# Tuning a minibinder against ComGF

The target was the competence protein ComGF from Domibacillus aminovorans. The site ran along its largely helical N-terminal stretch, which is mostly hydrophobic at first and more polar farther along.

Target sequence: MFMACAASFPLLYDAAYRIVEASKSEKNTEWEIFIVQLRNELHQSSNWHISGGKLNYGVEGSITSISQYEDKLRRQINGQGHEVMLQNVKKATFALEGGKLYIHVTFQDGEEEGTSLYPFNQASS

Starting minibinder, 93 residues: QDDDDDDRERKRRRLRAKKKRKEVRDFVIESLKKIIKNLEKYAEVDDGFAEYLKKFIKALKKILKDLEKGTDFSLDELRKLLAEAIKILAAAA

Folding the sequences together gives this model.
Amino acid sequence: MFMACAASFPLLYDAAYRIVEASKSEKNTEWEIFIVQLRNELHQSSNWHISGGKLNYGVEGSITSISQYEDKLRRQINGQGHEVMLQNVKKATFALEGGKLYIHVTFQDGEEEGTSLYPFNQASS
Amino acid sequence: QDDDDDDRERKRRRLRAKKKRKEVRDFVIESLKKIIKNLEKYAEVDDGFAEYLKKFIKALKKILKDLEKGTDFSLDELRKLLAEAIKILAAAA
């Protein structure tokens, strides 16, 4: 009698699972875009350091910083500007260990992402 | 050179995300179609539940029509519509 309803719930729950997995993948895509952008800029930078929980580095005579502001990671140049690099951030941490930059982000929904970037000095300036 | 390659890769990743979102939407649509078809078959065979199921089938068809009409649903909108379909089926059971 309730077989048609009972057979329908697995289909809906499978669809719900697919939505959850696609949502994780969508956040991973924005994370990977952020990391590619950051890696490219860091390849052209010098003097990486962590100060006040911010990632700082020099680019062509200016000091660029990446820091959390509200639920965003933003990029500033010489302490000015508000270029959003990543959204929906609950907590971001930066660390330099053994010359390697480690980045960890917890998003507002509790998902976590992390990566490491090697310091890389370009010989040309 | 390296900036051009990274920009193309970024565009490819965003296109992949859009394609995956469409695939999930299509899966939800096909799942709803199958559920509605199964409920309609059951309503044809069992007159005792036909009138009871009619309102739930109608509500699910409205959700399906909204999904088919939309061209660019966010994953959050898909989640909300699916949650409503789950509520309808839970009430039917």

All structures and binding verdicts here came from computation, not measurement. The starting binder met the site mainly through helices 1 and 3. Substitutions refer to the binder, and each mutant was built from and compared with the current lead, the best design up to that point.

## Mutant 1: Arg21Tyr, Phe27Met, Leu75Phe

Arg21Tyr, Phe27Met and Leu75Phe underperformed the starting design in silico and were dropped. Binder Arg21 had formed a salt bridge with target Glu26, Phe27 had rested on target Asp14, Ala15 and Arg18, and Leu75 on target Ala22, Ser23 and Glu26. The mutant could not be placed reliably, so lost charge pairing and crowding by Phe75 were only possible explanations.

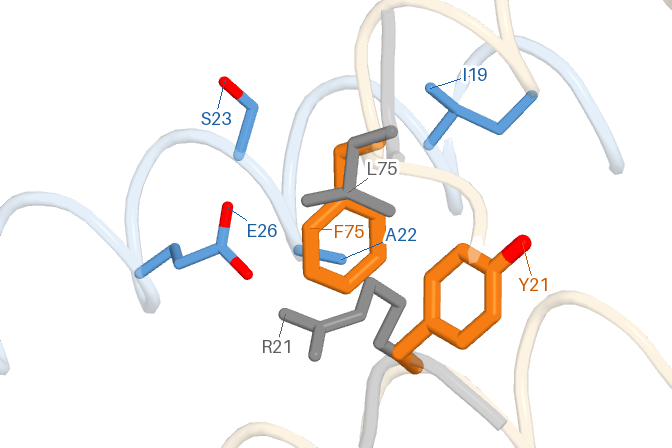
Leu75Phe and Arg21Tyr laid onto the earlier pose near target Ala22, Ser23 and Glu26, with old side chains gray, new ones orange and target residues blue. Here and below, any dashes link polar atoms that lie close in one sampled model; the discussion ignores those that don't recur across predictions.

## Mutant 2: Leu39Trp, Tyr42Glu

With Leu39Trp and Tyr42Glu, predicted affinity increased, making this the current lead. Leu39 had touched only target Ala4, whereas tryptophan also reached Phe2 and Cys5 and hydrogen-bonded to Ser8 and the Ala4 backbone. Position 42 exchanged a hydrogen bond to the target's Met1 backbone for one to Ala4. Carboxylates suit the exposed backbone NH groups at the start of a helix, which may have helped.

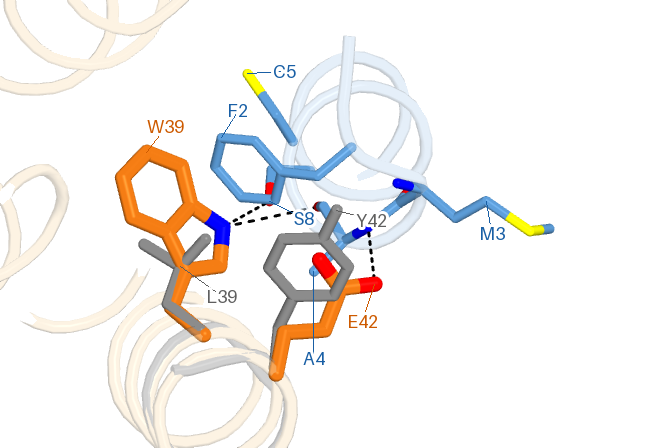
Tyr42Glu and Leu39Trp near target Phe2, Ala4, Cys5 and Ser8, with the old binder laid onto the new pose.

## Mutant 3: Asp7Asn, Val24Tyr

Asp7Asn with Val24Tyr was far less likely to bind, by the model, and was discarded. Asp7 had made no lasting contact, while Val24 had sat against target Arg18 and Ile19. No trustworthy pose emerged, but a bulky tyrosine in valine's small space seemed the likelier problem.

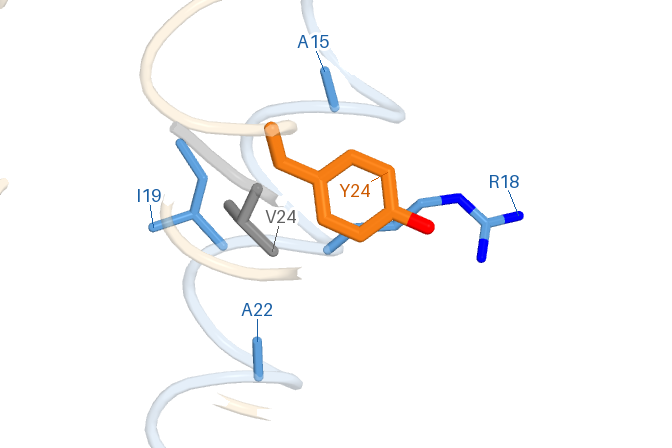
Val24Tyr beside target Ala15, Arg18, Ile19 and Ala22.

## Mutant 4: Arg13Leu, Ile86Met

Arg13Leu plus Ile86Met outperformed the current lead in silico and replaced it. In helix 1, position 13 shifted from target Thr29 and Ile33 to Glu32 and Ile33. In helix 3, Met86 kept isoleucine's contact with target Leu12 and extended to Tyr13. Better hydrophobic coverage at either position could have explained the gain.

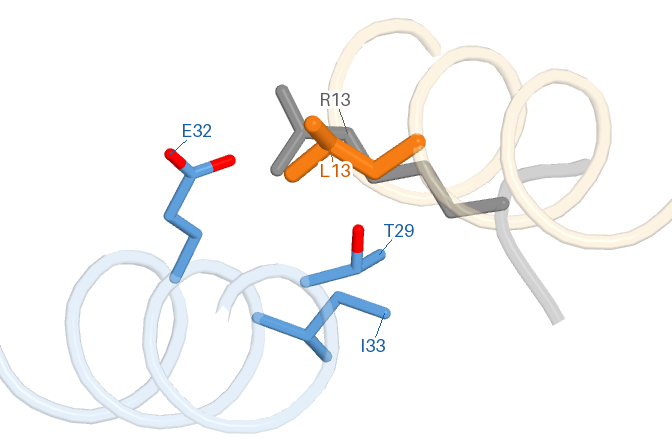
Arg13Leu beside target Thr29, Glu32 and Ile33.

## Mutant 5: Ala17Ile, Trp39Phe, Leu89Val

Predicted affinity rose sharply with Ala17Ile, Trp39Phe and Leu89Val, and all were carried forward. Ala17 had only grazed target Thr29, while isoleucine lay against Glu26, Thr29 and Glu30, plausibly filling a gap. Val89 retained target Phe9 and Leu12 and traded Ser8 for Cys5. Phe39 touched only target Ala4, but binder Asn38 took over the hydrogen bond to target Ser8.

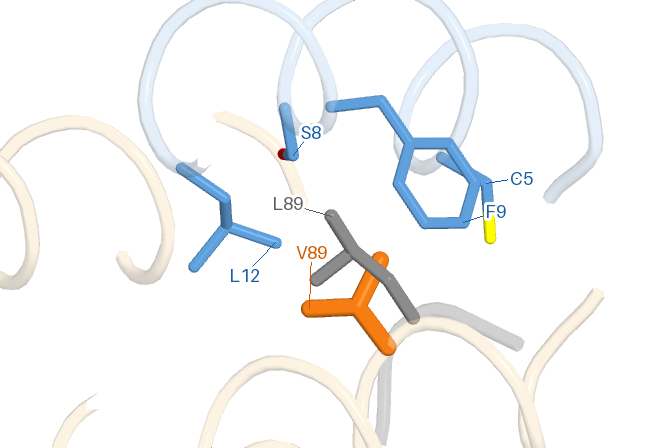
Leu89Val among target Cys5, Ser8, Phe9 and Leu12.

## Mutant 6: Arg10Val, Ile35Thr, Phe49His

Arg10Val, Ile35Thr and Phe49His made binding more likely, by the model, and became the current lead. Position 10 gave up target Ile33 and Gln37 but kept Val36, and position 35 gave up target Leu11 and Leu12 but kept Ser8. Loop residue 49, previously without a stable partner, now met target Phe2, as did binder Leu53. Binder Leu82 and Ala90 also gained target Leu12 and Phe9, respectively, so the smaller side chains may have let the binder settle more closely.

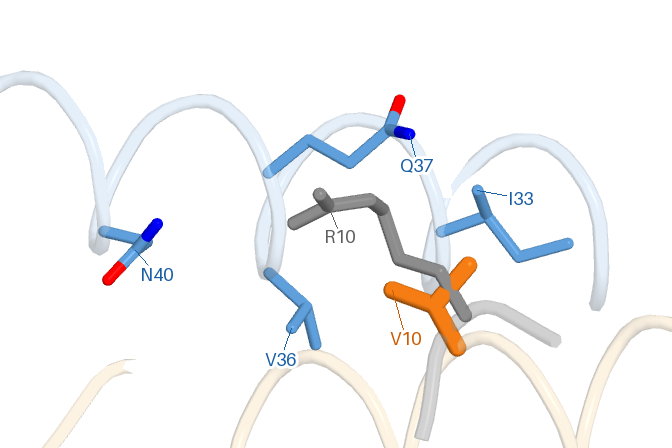
Arg10Val near target Ile33, Val36 and Gln37.

## Mutant 7: Gln1His, Asp3Leu, Arg16Lys

Gln1His, Asp3Leu and Arg16Lys left predicted affinity about level and were not kept. Position 1 stayed out of steady contact. Leu3 replaced a hydrogen bond to target Gln44 with packing against Asn40 and Gln44, and Lys16 lost arginine's salt bridge to target Glu32. Neither polar interaction appeared essential.

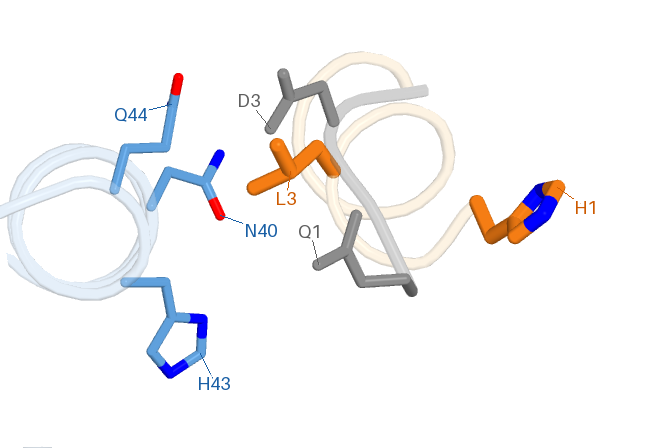
Asp3Leu and Gln1His with target Asn40, His43 and Gln44.

## Mutant 8: Glu42Asp, Arg79Asp, Leu82Asp

Glu42Asp, Arg79Asp and Leu82Asp badly underperformed in silico and were rejected. Glu42 had hydrogen-bonded to the backbone of target Met3 and Ala4, Arg79 had leaned on target Ile19, and Leu82 had covered target Leu12, Ala15, Ala16 and Ile19. The new pose was uncertain. Burying a charge in that hydrophobic patch was probably costly, and the shorter Asp42 may have fallen short of the backbone.

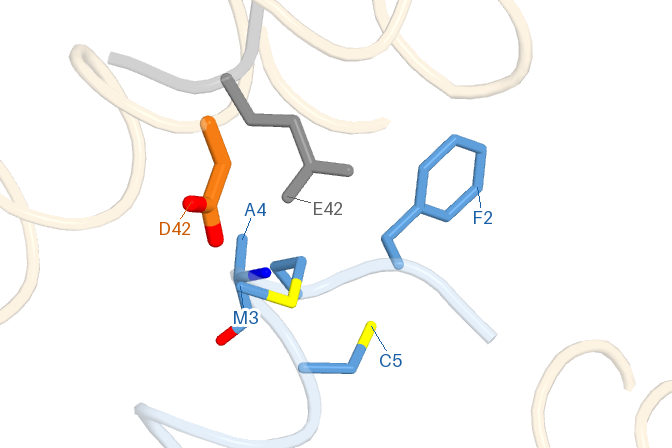
Glu42Asp laid onto the earlier pose near target Phe2, Met3 and Ala4.

## Mutant 9: Asp6Pro, Phe39Leu, Leu78Ala

Asp6Pro, Phe39Leu and Leu78Ala performed much like the current lead in silico, so it stayed. Pro6 kept target Asn40 but lost Val36, and position 78 only brushed target Ile19 before and after. Leu39 touched target Ala4 just as phenylalanine had, suggesting that a ring was unnecessary there.

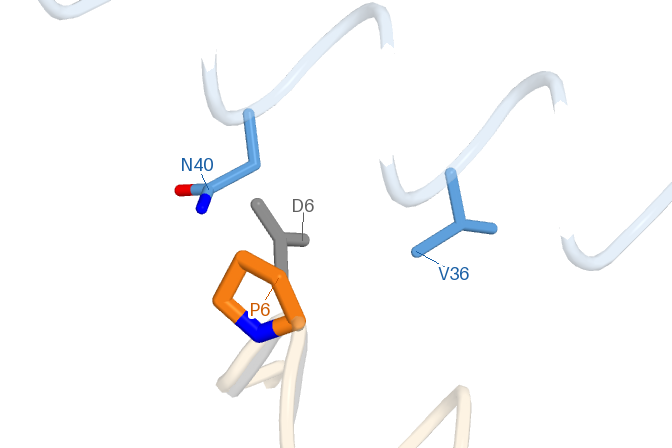
Asp6Pro beside target Val36 and Asn40.

## Mutant 10: Ile17His, Lys34Trp, Leu82Ala

A steep drop in predicted affinity followed Ile17His, Lys34Trp and Leu82Ala, and none was retained. His17 hydrogen-bonded to target Glu30 but kept only Glu26 as a packing partner. Trp34 scarcely reached target Leu11, where lysine had rested. Ala82 lost leucine's hydrophobic patch apart from a glancing contact with target Ile19. The new hydrogen bond apparently could not repay the lost packing.

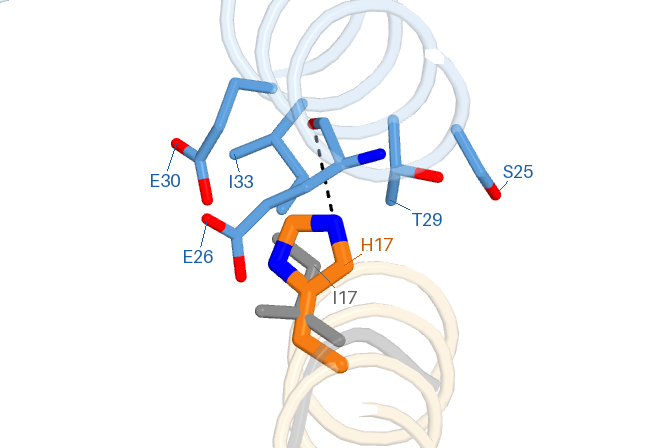
Ile17His near target Glu26, Thr29 and Glu30.

## Mutant 11: Gln1Thr, Glu9Arg, Ala93Leu

By the model, Gln1Thr, Glu9Arg and Ala93Leu made binding about as likely as before, and they were set aside. Position 1 again had no partner. Glu9 had skimmed target Val36, while Arg9 packed there and formed a salt bridge with target Glu32. Terminal residue 93 moved from target Met1 and Cys5 to Phe2, Ala6 and Phe9. These added contacts did not explain the flat result.

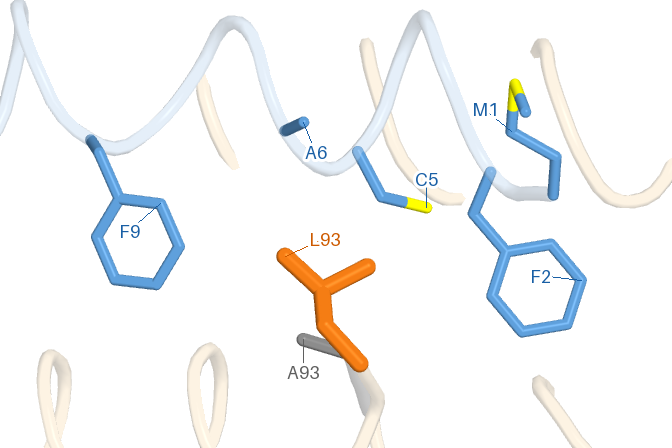
Ala93Leu near target Met1, Phe2, Cys5, Ala6 and Phe9.

## Mutant 12: Asp6Tyr, Arg79Lys, Met86Phe

Predicted affinity hardly moved with Asp6Tyr, Arg79Lys and Met86Phe, leaving the current lead in place. Tyr6 added target Arg39 to Val36 and Asn40, and Phe86 spread from target Leu12 onto Phe9 and Tyr13. Lys79 largely withdrew from target Ile19. The rings seemed to fit, without net benefit.

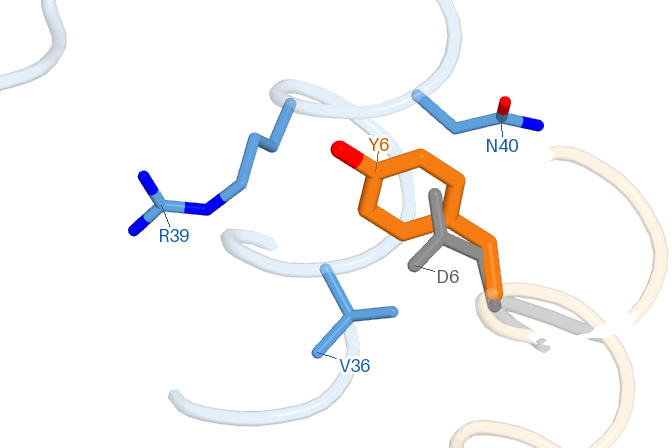
Asp6Tyr beside target Val36, Arg39 and Asn40.

## Mutant 13: Lys34Met, Leu78Val, Val89Leu

Lys34Met, Leu78Val and Val89Leu decreased predicted affinity and were abandoned. Positions 34 and 78 kept much the same contacts, with target Leu11 and, faintly, Ile19. Leu89 held target Cys5 but lost Phe9 and Leu12, while binder Glu42 lost target Phe2 and Met3. The longer leucine may have nudged this end out of position, consistent with valine's presence in the gain of mutant 5.

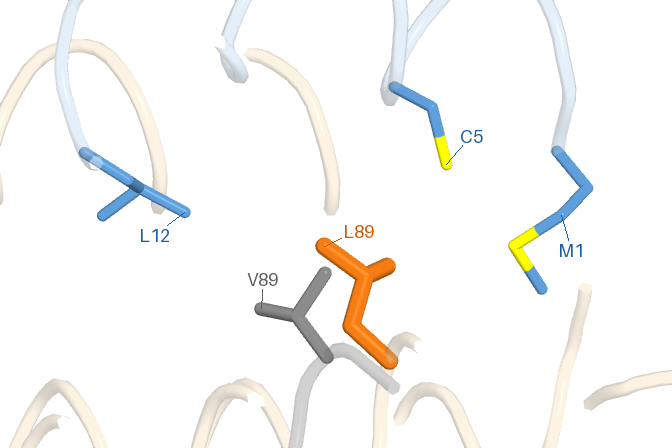
Val89Leu near target Met1, Cys5 and Leu12, with the old binder laid onto the new pose.

## Mutant 14: Lys20Met, Phe27Ala, Tyr52Lys

Lys20Met, Phe27Ala and Tyr52Lys roughly matched the current lead in silico and were not adopted. Met20 extended from target Ala22 to Ser25 and Glu26, and Lys52, in helix 2, touched target Phe2 as tyrosine had. Ala27 surrendered target Asp14, Ala15 and most of Arg18, so the ring was either dispensable or compensated for.

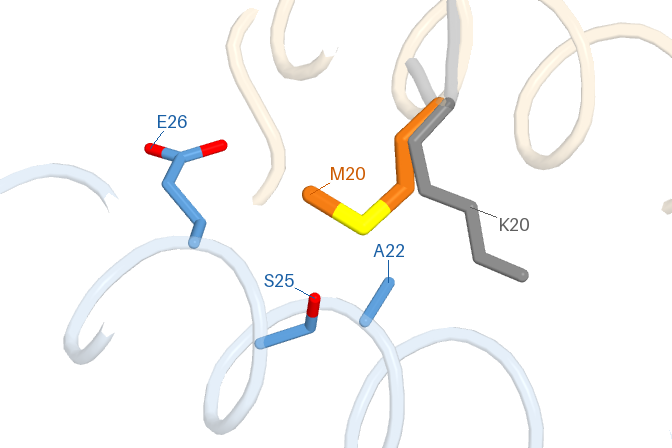
Lys20Met beside target Ala22, Ser25 and Glu26.

## Mutant 15: His49Ile, Ala93Ser

His49Ile with Ala93Ser brought no clear change in predicted affinity, and the current lead stood. Ile49 still met target Phe2, suggesting that this contact did not require histidine. Ser93 kept target Cys5 and let go of Met1.

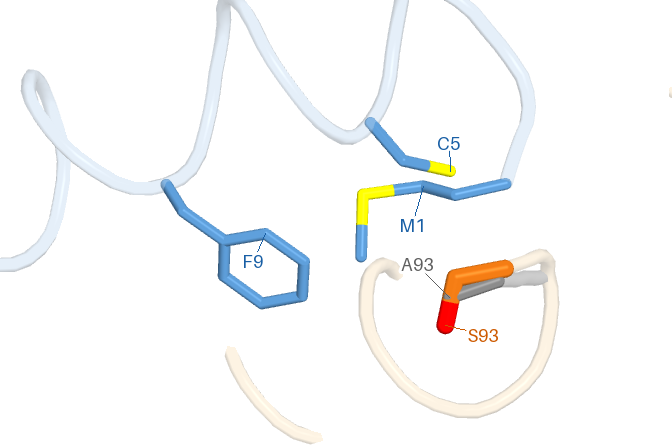
Ala93Ser near target Met1, Cys5 and Phe9.

## Mutant 16: Leu53Phe, Ala90Gly

Leu53Phe and Ala90Gly were about neutral in silico and were left out. Phe53 preserved leucine's contact with target Phe2. Gly90 nearly lost target Phe9, but binder Ala93 picked it up, perhaps compensating.

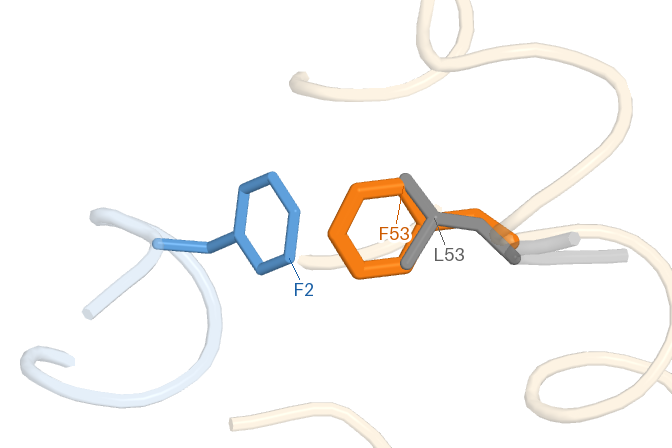
Leu53Phe beside target Phe2.

## What the predictions favored

The best design was mutant 6, which also carried the changes from mutants 2, 4 and 5. It far outperformed the start in silico, with a confidently modelled interface.

Final sequence: QDDDDDDREVKRLRLRIKKKRKEVRDFVIESLKKTIKNFEKEAEVDDGHAEYLKKFIKALKKILKDLEKGTDFSLDELRKLLAEAMKIVAAAA

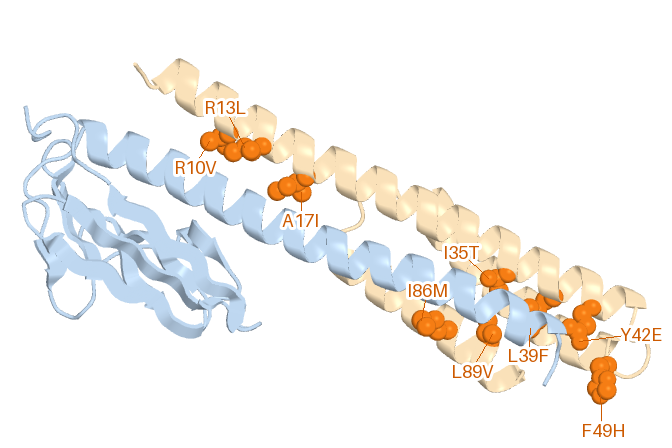
The final complex, with the target pale blue, the binder pale orange and side chains that differ from the start as orange spheres.

Because substitutions came in groups, individual roles remained inferences. The predictions favored well-fitted aliphatic side chains along the target helix: binder Leu82 over target Leu12, Ala15, Ala16 and Ile19, a compact Val89 against target Cys5, Phe9 and Leu12, and a small Val24 at target Ile19. Binder Leu13 and Ile17 covered the more polar stretch from target Glu26 to Ile33, with Leu75 nearby.

The favored polar contacts were binder Glu42 to the target's N-terminal backbone, Asn38 to target Ser8 and Arg21 to target Glu26. Positions 39 and 86 accepted aliphatic or aromatic side chains, while the binder's ends and the residues around target Phe2 tolerated variety without gain.

The predictions argued against charge or truncation at position 82, extra bulk at 24, 75 or 89, shortening Glu42, and trading the packing of Ile17 for a hydrogen bond.